# How side-chain changes alter an antibody's predicted grip on PqqD

## Which surface of PqqD does the binder cover?

The target is PqqD, the pyrroloquinoline quinone biosynthesis protein, from Candidate Phyla bacteria. The antibody Fv lies across neighboring strands, the loops joining them, and one side of a nearby helix. Its heavy chain (HC) and light chain (LC) share this surface.

Target, PqqD: MQLNILNKKPKRLWEWREYKKGSLIENGIVLNKTATFIWKLCDGKRSVNQIIREVLKKYNTSEERVKGDVLDWIETLLKEKTIELN

Starting design, HC then LC: VH: EVQLVESGPALVKPTQTLTLTCSFSGFSLGTSLVAISWIRQPPGKALEWLALILAYEDIEYITYSSSLKTRLTISKDTSKSQVVLTMTNMDPVDTATYYCARAGAGSRYQPFVIDLWGRGTLVTVSS VL: QPVLTQPPSASGTPGQRVTISCSGSSSIMRRSFVSWYQQVPGTAPKLLIYGDDERPSGVPDRFSGSKSATSASLAISGLQSEDEADYYCAARDGSDARGTVFGGGTKLTVL

Predicted complex (target, then binder):
Amino acid sequence: MQLNILNKKPKRLWEWREYKKGSLIENGIVLNKTATFIWKLCDGKRSVNQIIREVLKKYNTSEERVKGDVLDWIETLLKEKTIELN
Amino acid sequence: EVQLVESGPALVKPTQTLTLTCSFSGFSLGTSLVAISWIRQPPGKALEWLALILAYEDIEYITYSSSLKTRLTISKDTSKSQVVLTMTNMDPVDTATYYCARAGAGSRYQPFVIDLWGRGTLVTVSS
Amino acid sequence: QPVLTQPPSASGTPGQRVTISCSGSSSIMRRSFVSWYQQVPGTAPKLLIYGDDERPSGVPDRFSGSKSATSASLAISGLQSEDEADYYCAARDGSDARGTVFGGGTKLTVL
Repeated sequence: MQLNILNKKPKRLWEWREYKKGSLIENGIVLNKTATFIWKLCDGKRSVNQIIREVLKKYNTSEERVKGDVLDWIETLLKEKTIELN
Repeated sequence: EVQLVESGPALVKPTQTLTLTCSFSGFSLGTSLVAISWIRQPPGKALEWLALILAYEDIEYITYSSSLKTRLTISKDTSKSQVVLTMTNMDPVDTATYYCARAGAGSRYQPFVIDLWGRGTLVTVSS
Repeated sequence: QPVLTQPPSASGTPGQRVTISCSGSSSIMRRSFVSWYQQVPGTAPKLLIYGDDERPSGVPDRFSGSKSATSASLAISGLQSEDEADYYCAARDGSDARGTVFGGGTKLTVL
């Protein structure tokens, strides 16, 4: 199940707005800057794998850490009902 | 000790503007991930949400009931620990108990859930 | 059409289990957490359930919540006379309103 998540295409369910340190999703959830970058990529058109690639381009850190962080944020966004997976 | 107290007129004439103040203590807007919300309840009727204001860092997020949006304004005075609601063009159907309330925000399973209610203040709209 | 629909009344006898329903669209139920508020007549409401099924500190475990695709439920087991109150469900409406909506309320009578 979790291995299959990499091919899923997360899609934002709420409006949102940016501020200095991240973003507010309009259901009341606050995201930091890294989570905001991931959130912006949740357009229903990019797979989680593709999101991992984009985060790797932006941050100077290991693929293992990026994959872990992206999967953790996707799980959090799902739990908070802010995204859906196809 | 955390509390909220509503204040304002008990009687308003039709067409007048209602101004309600929520005075709160034991927490602050701006440094806590909390919002202030206004809810009303006509006598013997259901709760009706009116407005919410969150002021956190450089965010000021305000939202209104869509059916009442043109009549409502919510604002804050952080130095006085107060939130003010105005409602224009009052009518007898607006007679209700008006509550201010604290709502949580953040990445918890309770976005904008109301965890503390004021005692309420009855506003009667009558000639 | 109300966004959240509750039965106007419910009843039970002491010791019984009662449920109160809260119906909504699949959109609001999928996108939002449901909360429940108890209002004893003449008092302000208080939070009873949040996050569909979580109890705040101080709420007895005989109160429980659940949610499905189009409905949420509040269950009260071991019904007591002090449970006689009005009960409201609420959720954030992510449509054009972007606000909180309340159900119409359910008056619970303890017989």

Binder residues carry an HC or LC prefix and are numbered sequentially along each chain, not by an antibody scheme. Residues without a prefix belong to the target.

The surface mixes charge with grease. L24, I25, I29 and V30 offer hydrophobic patches, and W14, W16 and Y19 add aromatic rings. Around them sit basic R17, K20, K21 and K81 and acidic E15, E26, E80 and E84. In the starting design, HC CDR-H2 lies over Y19, K21 and L24, CDR-H3 meets N27 to I29, and the LC reaches L13, E26, K81 and E84.

Nothing here has been measured: structures and binding effects alike are computed predictions. Each variant is compared with the template, the best design so far, and replaces it only if it ranks higher.

## HC Y61F/LC F33H

What happens when HC Y61 in CDR-H2 becomes phenylalanine and LC F33 in CDR-L1 becomes histidine? The variant is predicted to bind better, so it becomes the template. HC F61 keeps the contacts of the tyrosine, lying against R17, L24 and E26. LC H33 still touches E80 and K81, and its side chain adds an H-bond to the backbone of K79. Losing a hydroxyl at HC 61 may suit the greasy L24, but the two substitutions came together and neither can claim the predicted gain.

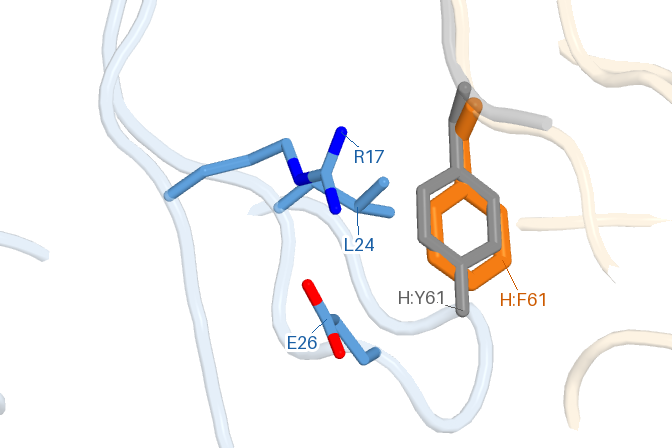
HC Y61F, with the old side chain in gray, the new one in orange, and target residues R17, L24 and E26 in blue. Here and below, any dashes link polar atoms that lie close in one sampled model; the text follows the consensus of the predictions, so the two can differ.

## HC R108W/LC G94I/LC R98H

Can CDR-H3 take a tryptophan at HC 108 while CDR-L3 takes isoleucine at LC 94 and histidine at LC 98? This variant is predicted to bind far worse, and the template stands. In the template, LC R98 rests on E26 and forms a salt bridge with it, while HC R108 and LC G94 make only marginal contact with E80 and W14. The model gives no trustworthy placement for the variant, so its new contacts cannot be read. One plausible factor is charge: histidine is a weaker partner than arginine for acidic E26.

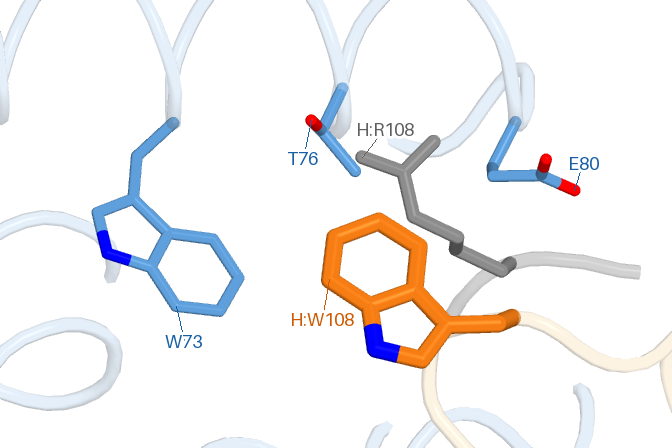
HC R108W, shown with target residues W73, T76 and E80.

## HC Y56E/HC E57D

Two neighbors in CDR-H2 change: HC Y56 to glutamate and HC E57 to aspartate. Does the acidic pair suit this basic corner? A large loss of affinity is predicted, and the template is kept. HC E57 had contacted Y19 and K21, with a salt bridge to K21; HC D57 has no steady contact. HC E56 only grazes K21, and although HC D58 now forms a salt bridge there, it gives up its H-bond to the backbone of K20. Aspartate is shorter than glutamate, which may be why the charge at HC 57 no longer reaches K21.

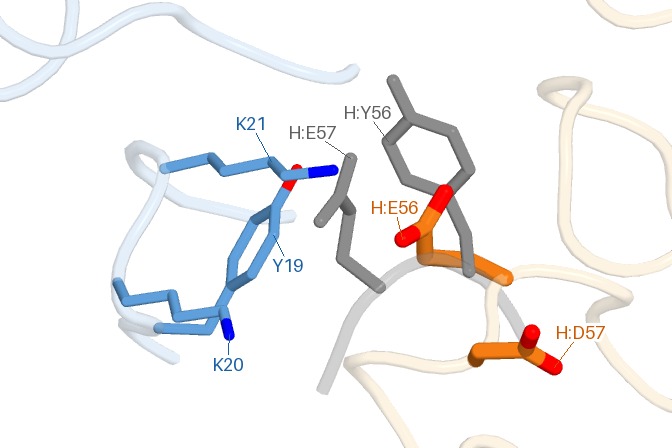
HC Y56E and HC E57D, shown with target residues Y19, K20 and K21.

## HC Q110S/LC R31G

What if two long side chains are cut back, HC Q110 in CDR-H3 to serine and LC R31 in CDR-L1 to glycine? Affinity is expected to fall sharply, so the template does not change. HC Q110 had only a marginal contact with E80, and HC S110 has none that lasts. LC R31 had packed against W14 and H-bonded to it through its backbone; LC G31 leaves faint contact with W14 and K81. Glycine has no side chain to cover W14, a likely part of the predicted loss, though HC E57 and HC D58 also come away from Y19.

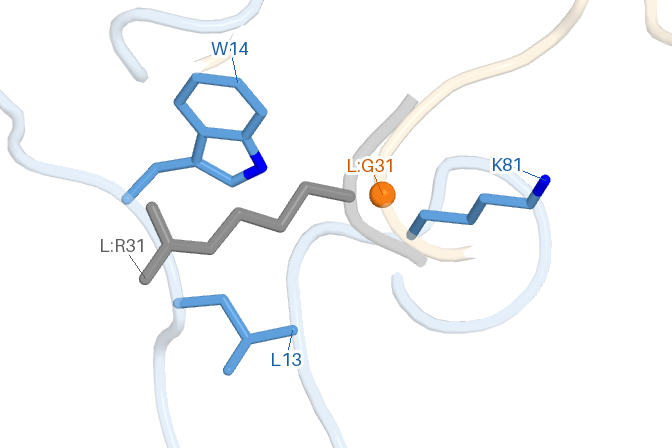
LC R31G, shown with target residues L13, W14 and K81.

## HC E57P/HC F61I/HC Q110D

How does the HC fare with proline at 57, isoleucine at 61 and aspartate at 110? It is predicted to bind much worse, leaving the template in place. The template has HC E57 paired with K21, HC F61 covering R17, L24 and E26, and HC Q110 at the fringe of E80. No reliable pose emerges for the variant, so what replaces these contacts is unknown. Proline carries no charge to pair with K21, which may contribute, but the three substitutions cannot be separated.

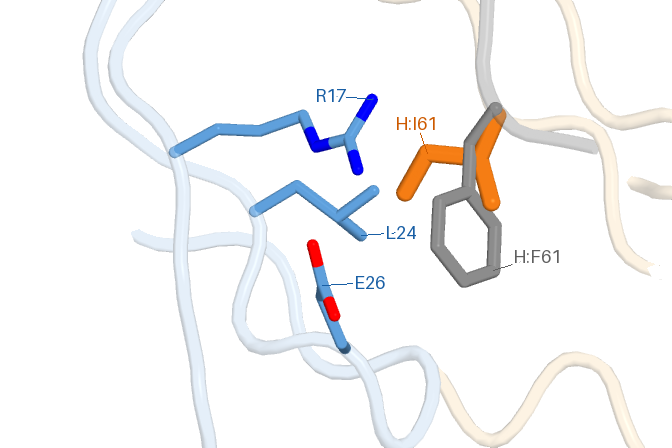
HC F61I, with the variant laid onto the earlier design's pose, shown with target residues R17, L24 and E26.

## HC E57T/HC D58L/HC P111L

Would less charge and more grease serve the HC better, with threonine at 57, leucine at 58 and leucine at 111? The prediction is a large loss, and the template is retained. The modelled binder settles differently on the target. HC T57 lies against R65, HC L58 contacts T34 and H-bonds through its backbone to N32, T34 and D69, and HC L111 moves from the N27 to I29 stretch to E80. The template's acidic HC E57 and HC D58 sat beside K20 and K21; removing both charges may have loosened the hold on that basic corner.

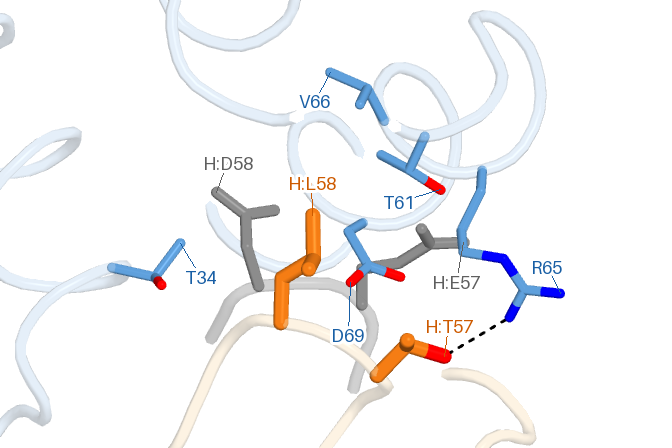
HC E57T and HC D58L, with the old binder laid onto the new pose, shown with target residues T34, T61, R65, V66 and D69.

## HC Y56F/HC D58N/HC I59T/HC Y109W

Four HC positions change at once: phenylalanine at 56, asparagine at 58 and threonine at 59, all in CDR-H2, and tryptophan at 109 in CDR-H3. Does the surface tolerate the set? The variant is expected to show much reduced affinity and is not carried forward. In the template, HC D58 meets Y19 and K20 and H-bonds to the backbone of K20, HC I59 covers Y19 and L24, and HC Y56 and HC Y109 touch the target only lightly. The variant's own pose is too uncertain to interpret. Threonine is smaller and more polar than isoleucine, so it may cover L24 less well.

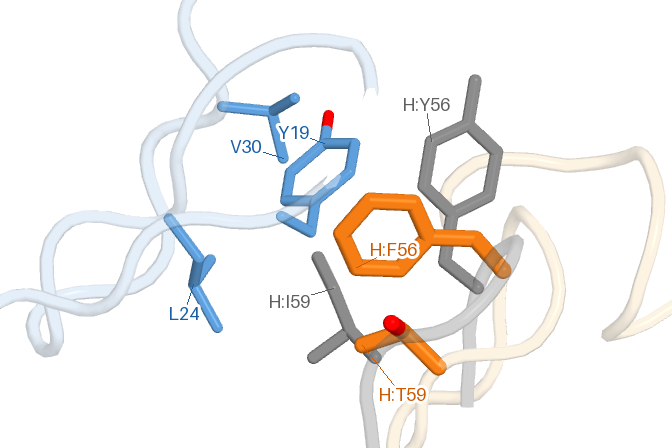
HC Y56F and HC I59T, shown with target residues Y19, L24 and V30.

## HC Y56T/LC S32A/LC R92K/LC R98M

What do threonine at HC 56, alanine at LC 32, lysine at LC 92 and methionine at LC 98 do together? Binding is predicted to be far worse, and the template remains as it was. LC R92 had packed against W14 and H-bonded to the backbone of E26, while LC R98 held E26 by a salt bridge. HC Y56 and LC S32 were peripheral. Again the modelled placement is unreliable, so the new contacts stay unknown. Methionine is uncharged and cannot replace the salt bridge to E26, a probable but unisolated factor.

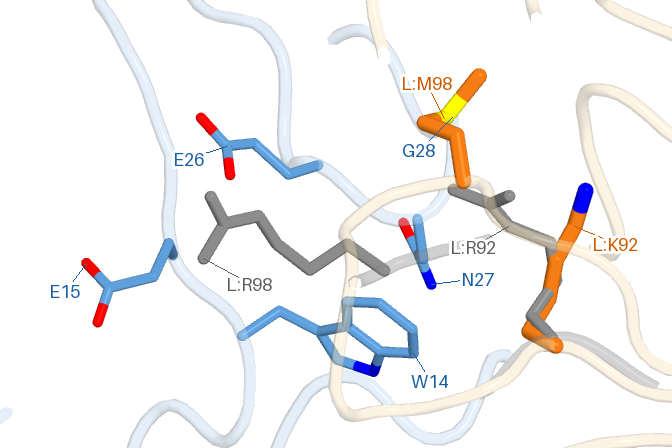
LC R92K and LC R98M, with the variant laid onto the earlier design's pose, shown with target residues W14, E15, E26, N27 and G28.

## HC F112Y/HC V113I/LC H33F/LC D93L

Here CDR-H3 receives tyrosine at HC 112 and isoleucine at HC 113, LC 33 returns to phenylalanine, and LC 93 in CDR-L3 becomes leucine. Is the combination an improvement? Yes: it is predicted to bind better and becomes the new template. HC Y112 trades G28 for W14 while staying on N27, and HC I113, like the valine before it, has no steady contact. LC F33 keeps E80 and K81 but loses the H-bond to K79, and LC L93 remains at the edge of W14. Nearby, HC Y56 reaches V30 and HC F61 reaches E15, while HC D58 leaves Y19 and K20. The contacts do not show which substitution matters.

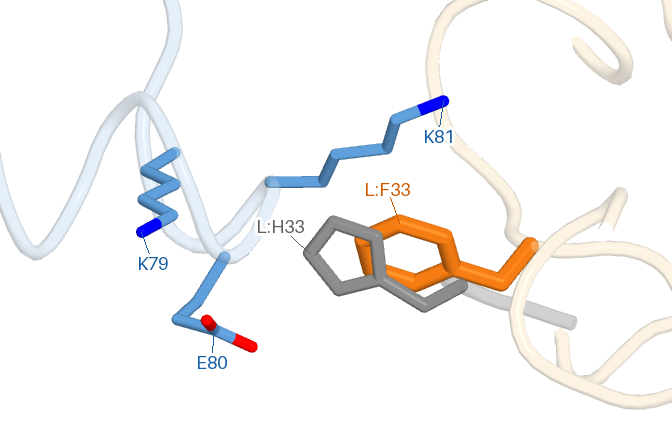
LC H33F, shown with target residues K79, E80 and K81.

## HC F61L/LC F33H

Can leucine stand in for phenylalanine at HC 61, with histidine again at LC 33? A severe loss is predicted, so the template holds. HC F61 had spread over E15, W16, R17, L24, I25 and E26; HC L61 only brushes R17 and E26. LC H33 keeps K81 but not E80, and the salt bridges from LC R31 to E84 and LC R92 to E26 disappear. Leucine is smaller and lacks an aromatic ring, which fits the shrunken contact at HC 61, although LC 33 changed too.

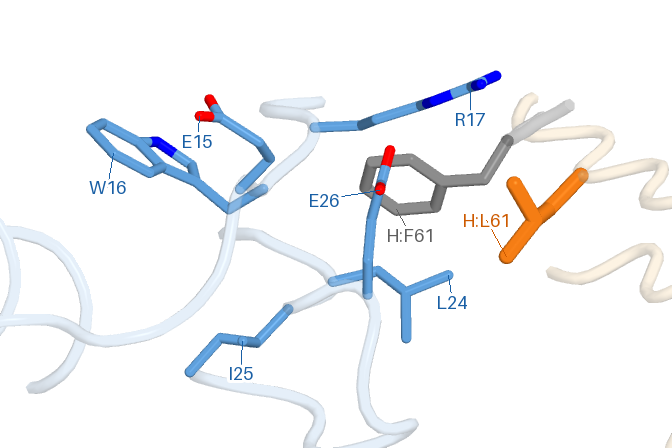
HC F61L, shown with target residues E15, W16, R17, L24, I25 and E26.

## HC I59L/HC F61Y/LC R31K/LC S95L

Do four fairly familiar swaps, leucine at HC 59, tyrosine at HC 61, lysine at LC 31 and leucine at LC 95, leave binding intact? They are predicted to weaken it greatly, and the template is unchanged. HC L59 keeps all its partners, R17, Y19 and L24. HC Y61 loses E15, W16 and I25, and LC K31 stays on L13 but drops the salt bridge to E84. LC S95 had H-bonded to L13 through both backbone and side chain; LC L95 merely packs on L13, W14 and E15. Leucine's side chain cannot form H-bonds, which may explain part of the predicted loss.

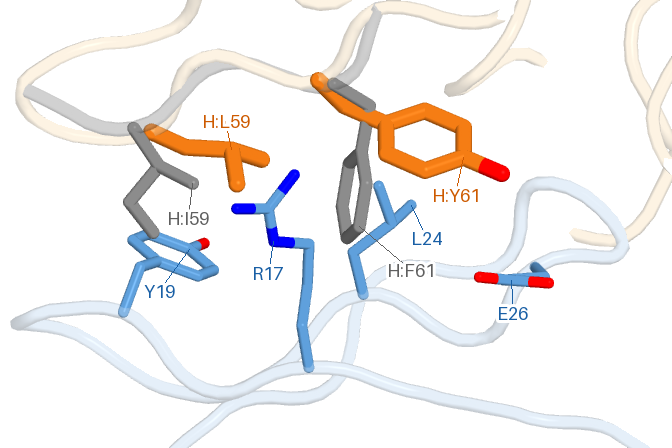
HC I59L and HC F61Y, with the old binder laid onto the new pose, shown with target residues R17, Y19, L24 and E26.

## HC L54I/HC A55S/HC P111K

What follows when CDR-H2 takes isoleucine at HC 54 and serine at HC 55, and CDR-H3 takes lysine at HC 111? A large gain in affinity is predicted, and this variant becomes the template. HC I54 touches L24 and E26 as lightly as leucine did, and HC S55 makes no steady contact, as before. HC K111 swaps proline's packing on N27 and G28 for a backbone-to-backbone H-bond with N27. Nearby, HC S107 H-bonds to E80, HC Y109 reaches T76 and HC Q110 reaches N27, while LC R92 loses its salt bridge to E26. Proline restricts the backbone more than lysine does, so its removal may help CDR-H3 settle, but the substitutions were not tested apart.

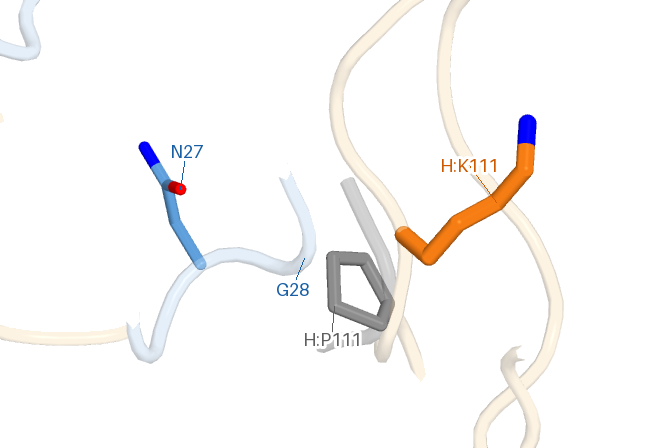
HC P111K, shown with target residues N27 and G28.

## HC Y56F/HC I59L/HC F61Y

How does CDR-H2 respond to phenylalanine at HC 56, leucine at HC 59 and tyrosine at HC 61? It is predicted to bind far worse, and the template is kept. HC F56 shifts from L24 and V30 to Y19, while HC L59 holds the same three residues as isoleucine. HC Y61 gains an H-bond to E26 but gives up E15, W16 and L24. That polar contact may not repay the lost packing. CDR-H3 also loosens, with HC S107 losing E80 and HC Q110 losing N27.

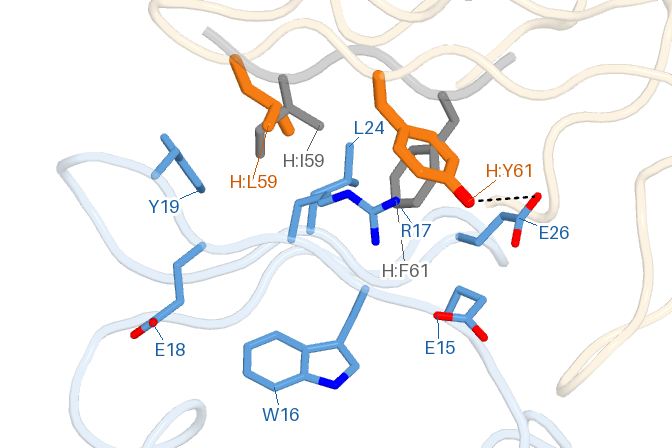
HC Y56F's companions HC I59L and HC F61Y, shown with target residues E15, W16, R17, E18, Y19, L24 and E26.

## HC F61N/LC R31E/LC S32I/LC G94V

What if HC 61 turns polar with asparagine, while the LC takes glutamate at 31, isoleucine at 32 and valine at 94? Affinity is expected to drop steeply, and the template stays. The template's HC F61 covers E15 through R17, L24 and E26, LC R31 forms a salt bridge with E84, and LC S32 H-bonds to K81 through its backbone. LC G94 is marginal. The variant has no dependable modelled pose. Glutamate at LC 31 would put negative charge near E84, where arginine had offered positive, a likely contributor.

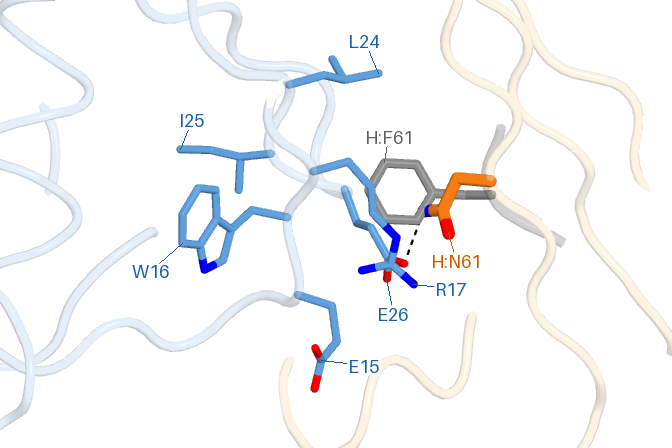
HC F61N, shown with target residues E15, W16, R17, L24, I25 and E26.

## HC Y109L/LC R31Y/LC S95D

Can leucine at HC 109, tyrosine at LC 31 and aspartate at LC 95 replace the residues there? The variant is predicted to bind worse, though the drop is less severe than a collapse, and the template is retained. HC Y109 had lain against I29, W73, T76 and E80; HC L109 touches only G28. LC Y31 keeps L13 and E84, with an H-bond in place of the salt bridge. LC D95 keeps the backbone pairing with L13 but loses its contacts with W14 and E15. Leucine's smaller, non-aromatic side chain may cover less of the helix than tyrosine.

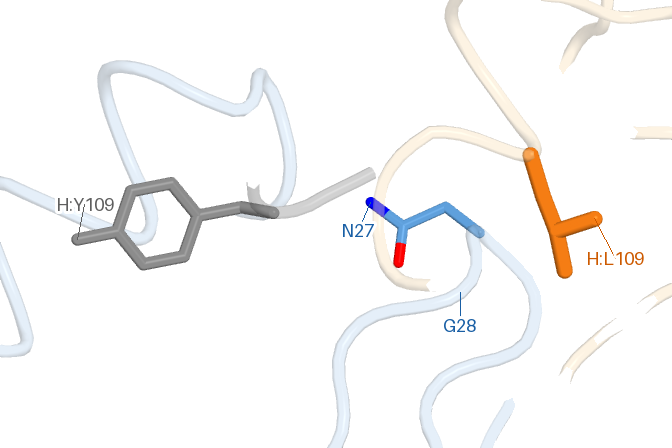
HC Y109L, with the old binder laid onto the new pose, shown with target residues N27 and G28.

## HC Y112M/LC L93P

Does methionine at HC 112, paired with proline at LC 93, serve as well as tyrosine and leucine? A plain loss is predicted, so the template is not replaced. HC M112 still packs against N27 and G28, and LC P93 loses only a slight touch on W14. Elsewhere, HC L33 moves from V30 to L24 and G28, HC S107 loses its H-bond to E80, and HC Y109 leaves I29. These direct contacts do not clearly explain the result.

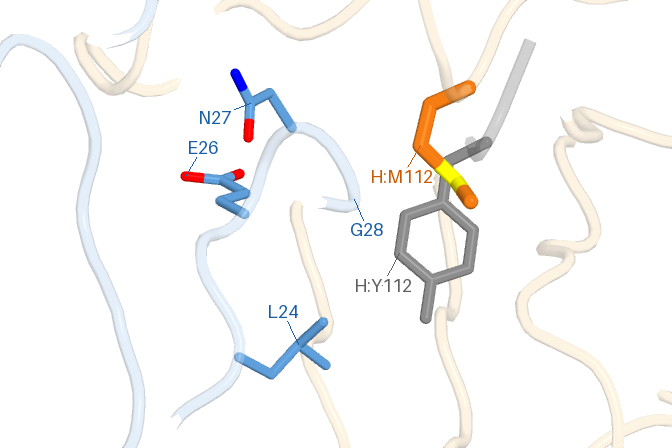
HC Y112M, shown with target residues L24, E26, N27 and G28.

## Which design stands at the end?

The best design is the variant that introduced HC L54I/HC A55S/HC P111K, on top of the earlier gains. It is predicted to bind far better than the starting design. It also carries HC Y61F, HC F112Y, HC V113I and LC D93L, while LC 33 is back to its original phenylalanine.

Final design, HC then LC: VH: EVQLVESGPALVKPTQTLTLTCSFSGFSLGTSLVAISWIRQPPGKALEWLALIISYEDIEFITYSSSLKTRLTISKDTSKSQVVLTMTNMDPVDTATYYCARAGAGSRYQKYIIDLWGRGTLVTVSS VL: QPVLTQPPSASGTPGQRVTISCSGSSSIMRRSFVSWYQQVPGTAPKLLIYGDDERPSGVPDRFSGSKSATSASLAISGLQSEDEADYYCAARLGSDARGTVFGGGTKLTVL

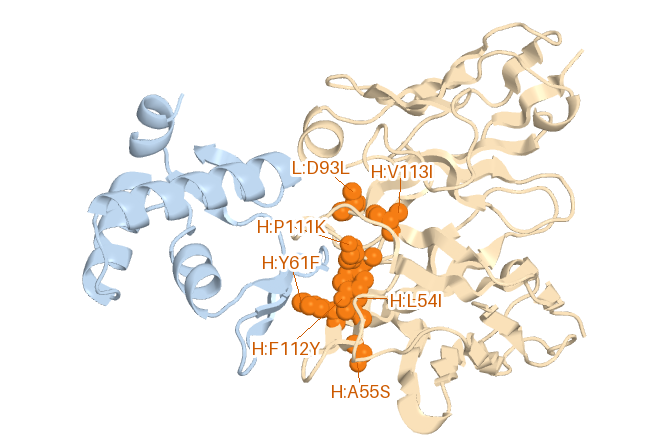
The whole final complex, with the target in pale blue, the binder in pale orange, and the side chains that differ from the start as orange spheres.

## What does this face of PqqD want from a binder?

The predictions favor a broad aromatic side chain at HC 61, over R17, L24 and E26. Phenylalanine is the choice kept; isoleucine, leucine, asparagine and a return to tyrosine all appear in variants with large predicted losses, always beside other substitutions. HC I59 and HC Y56 add cover over Y19, L24 and V30. Leucine at HC 59 keeps the contacts, so its own cost is unclear.

Charge should complement the target. Glutamate at HC 57 suits K21, and aspartate, threonine and proline there all sit in losing variants. On the LC, arginine at 31 suits E84 and arginine at 98 suits E26, while LC R92 adds an H-bond to the backbone of E26. Substitutions that remove or reverse these charges are best avoided, though none was tested alone. LC S95 is worth keeping for its H-bonds to L13 and E15.

In CDR-H3, the predictions favor tyrosine at HC 109 against the helix, glutamine at HC 110 near N27 and E80, lysine at HC 111 with its backbone paired to N27, and tyrosine at HC 112 over N27 and G28. LC 33 remains open: histidine and phenylalanine each appear in a variant predicted to improve binding.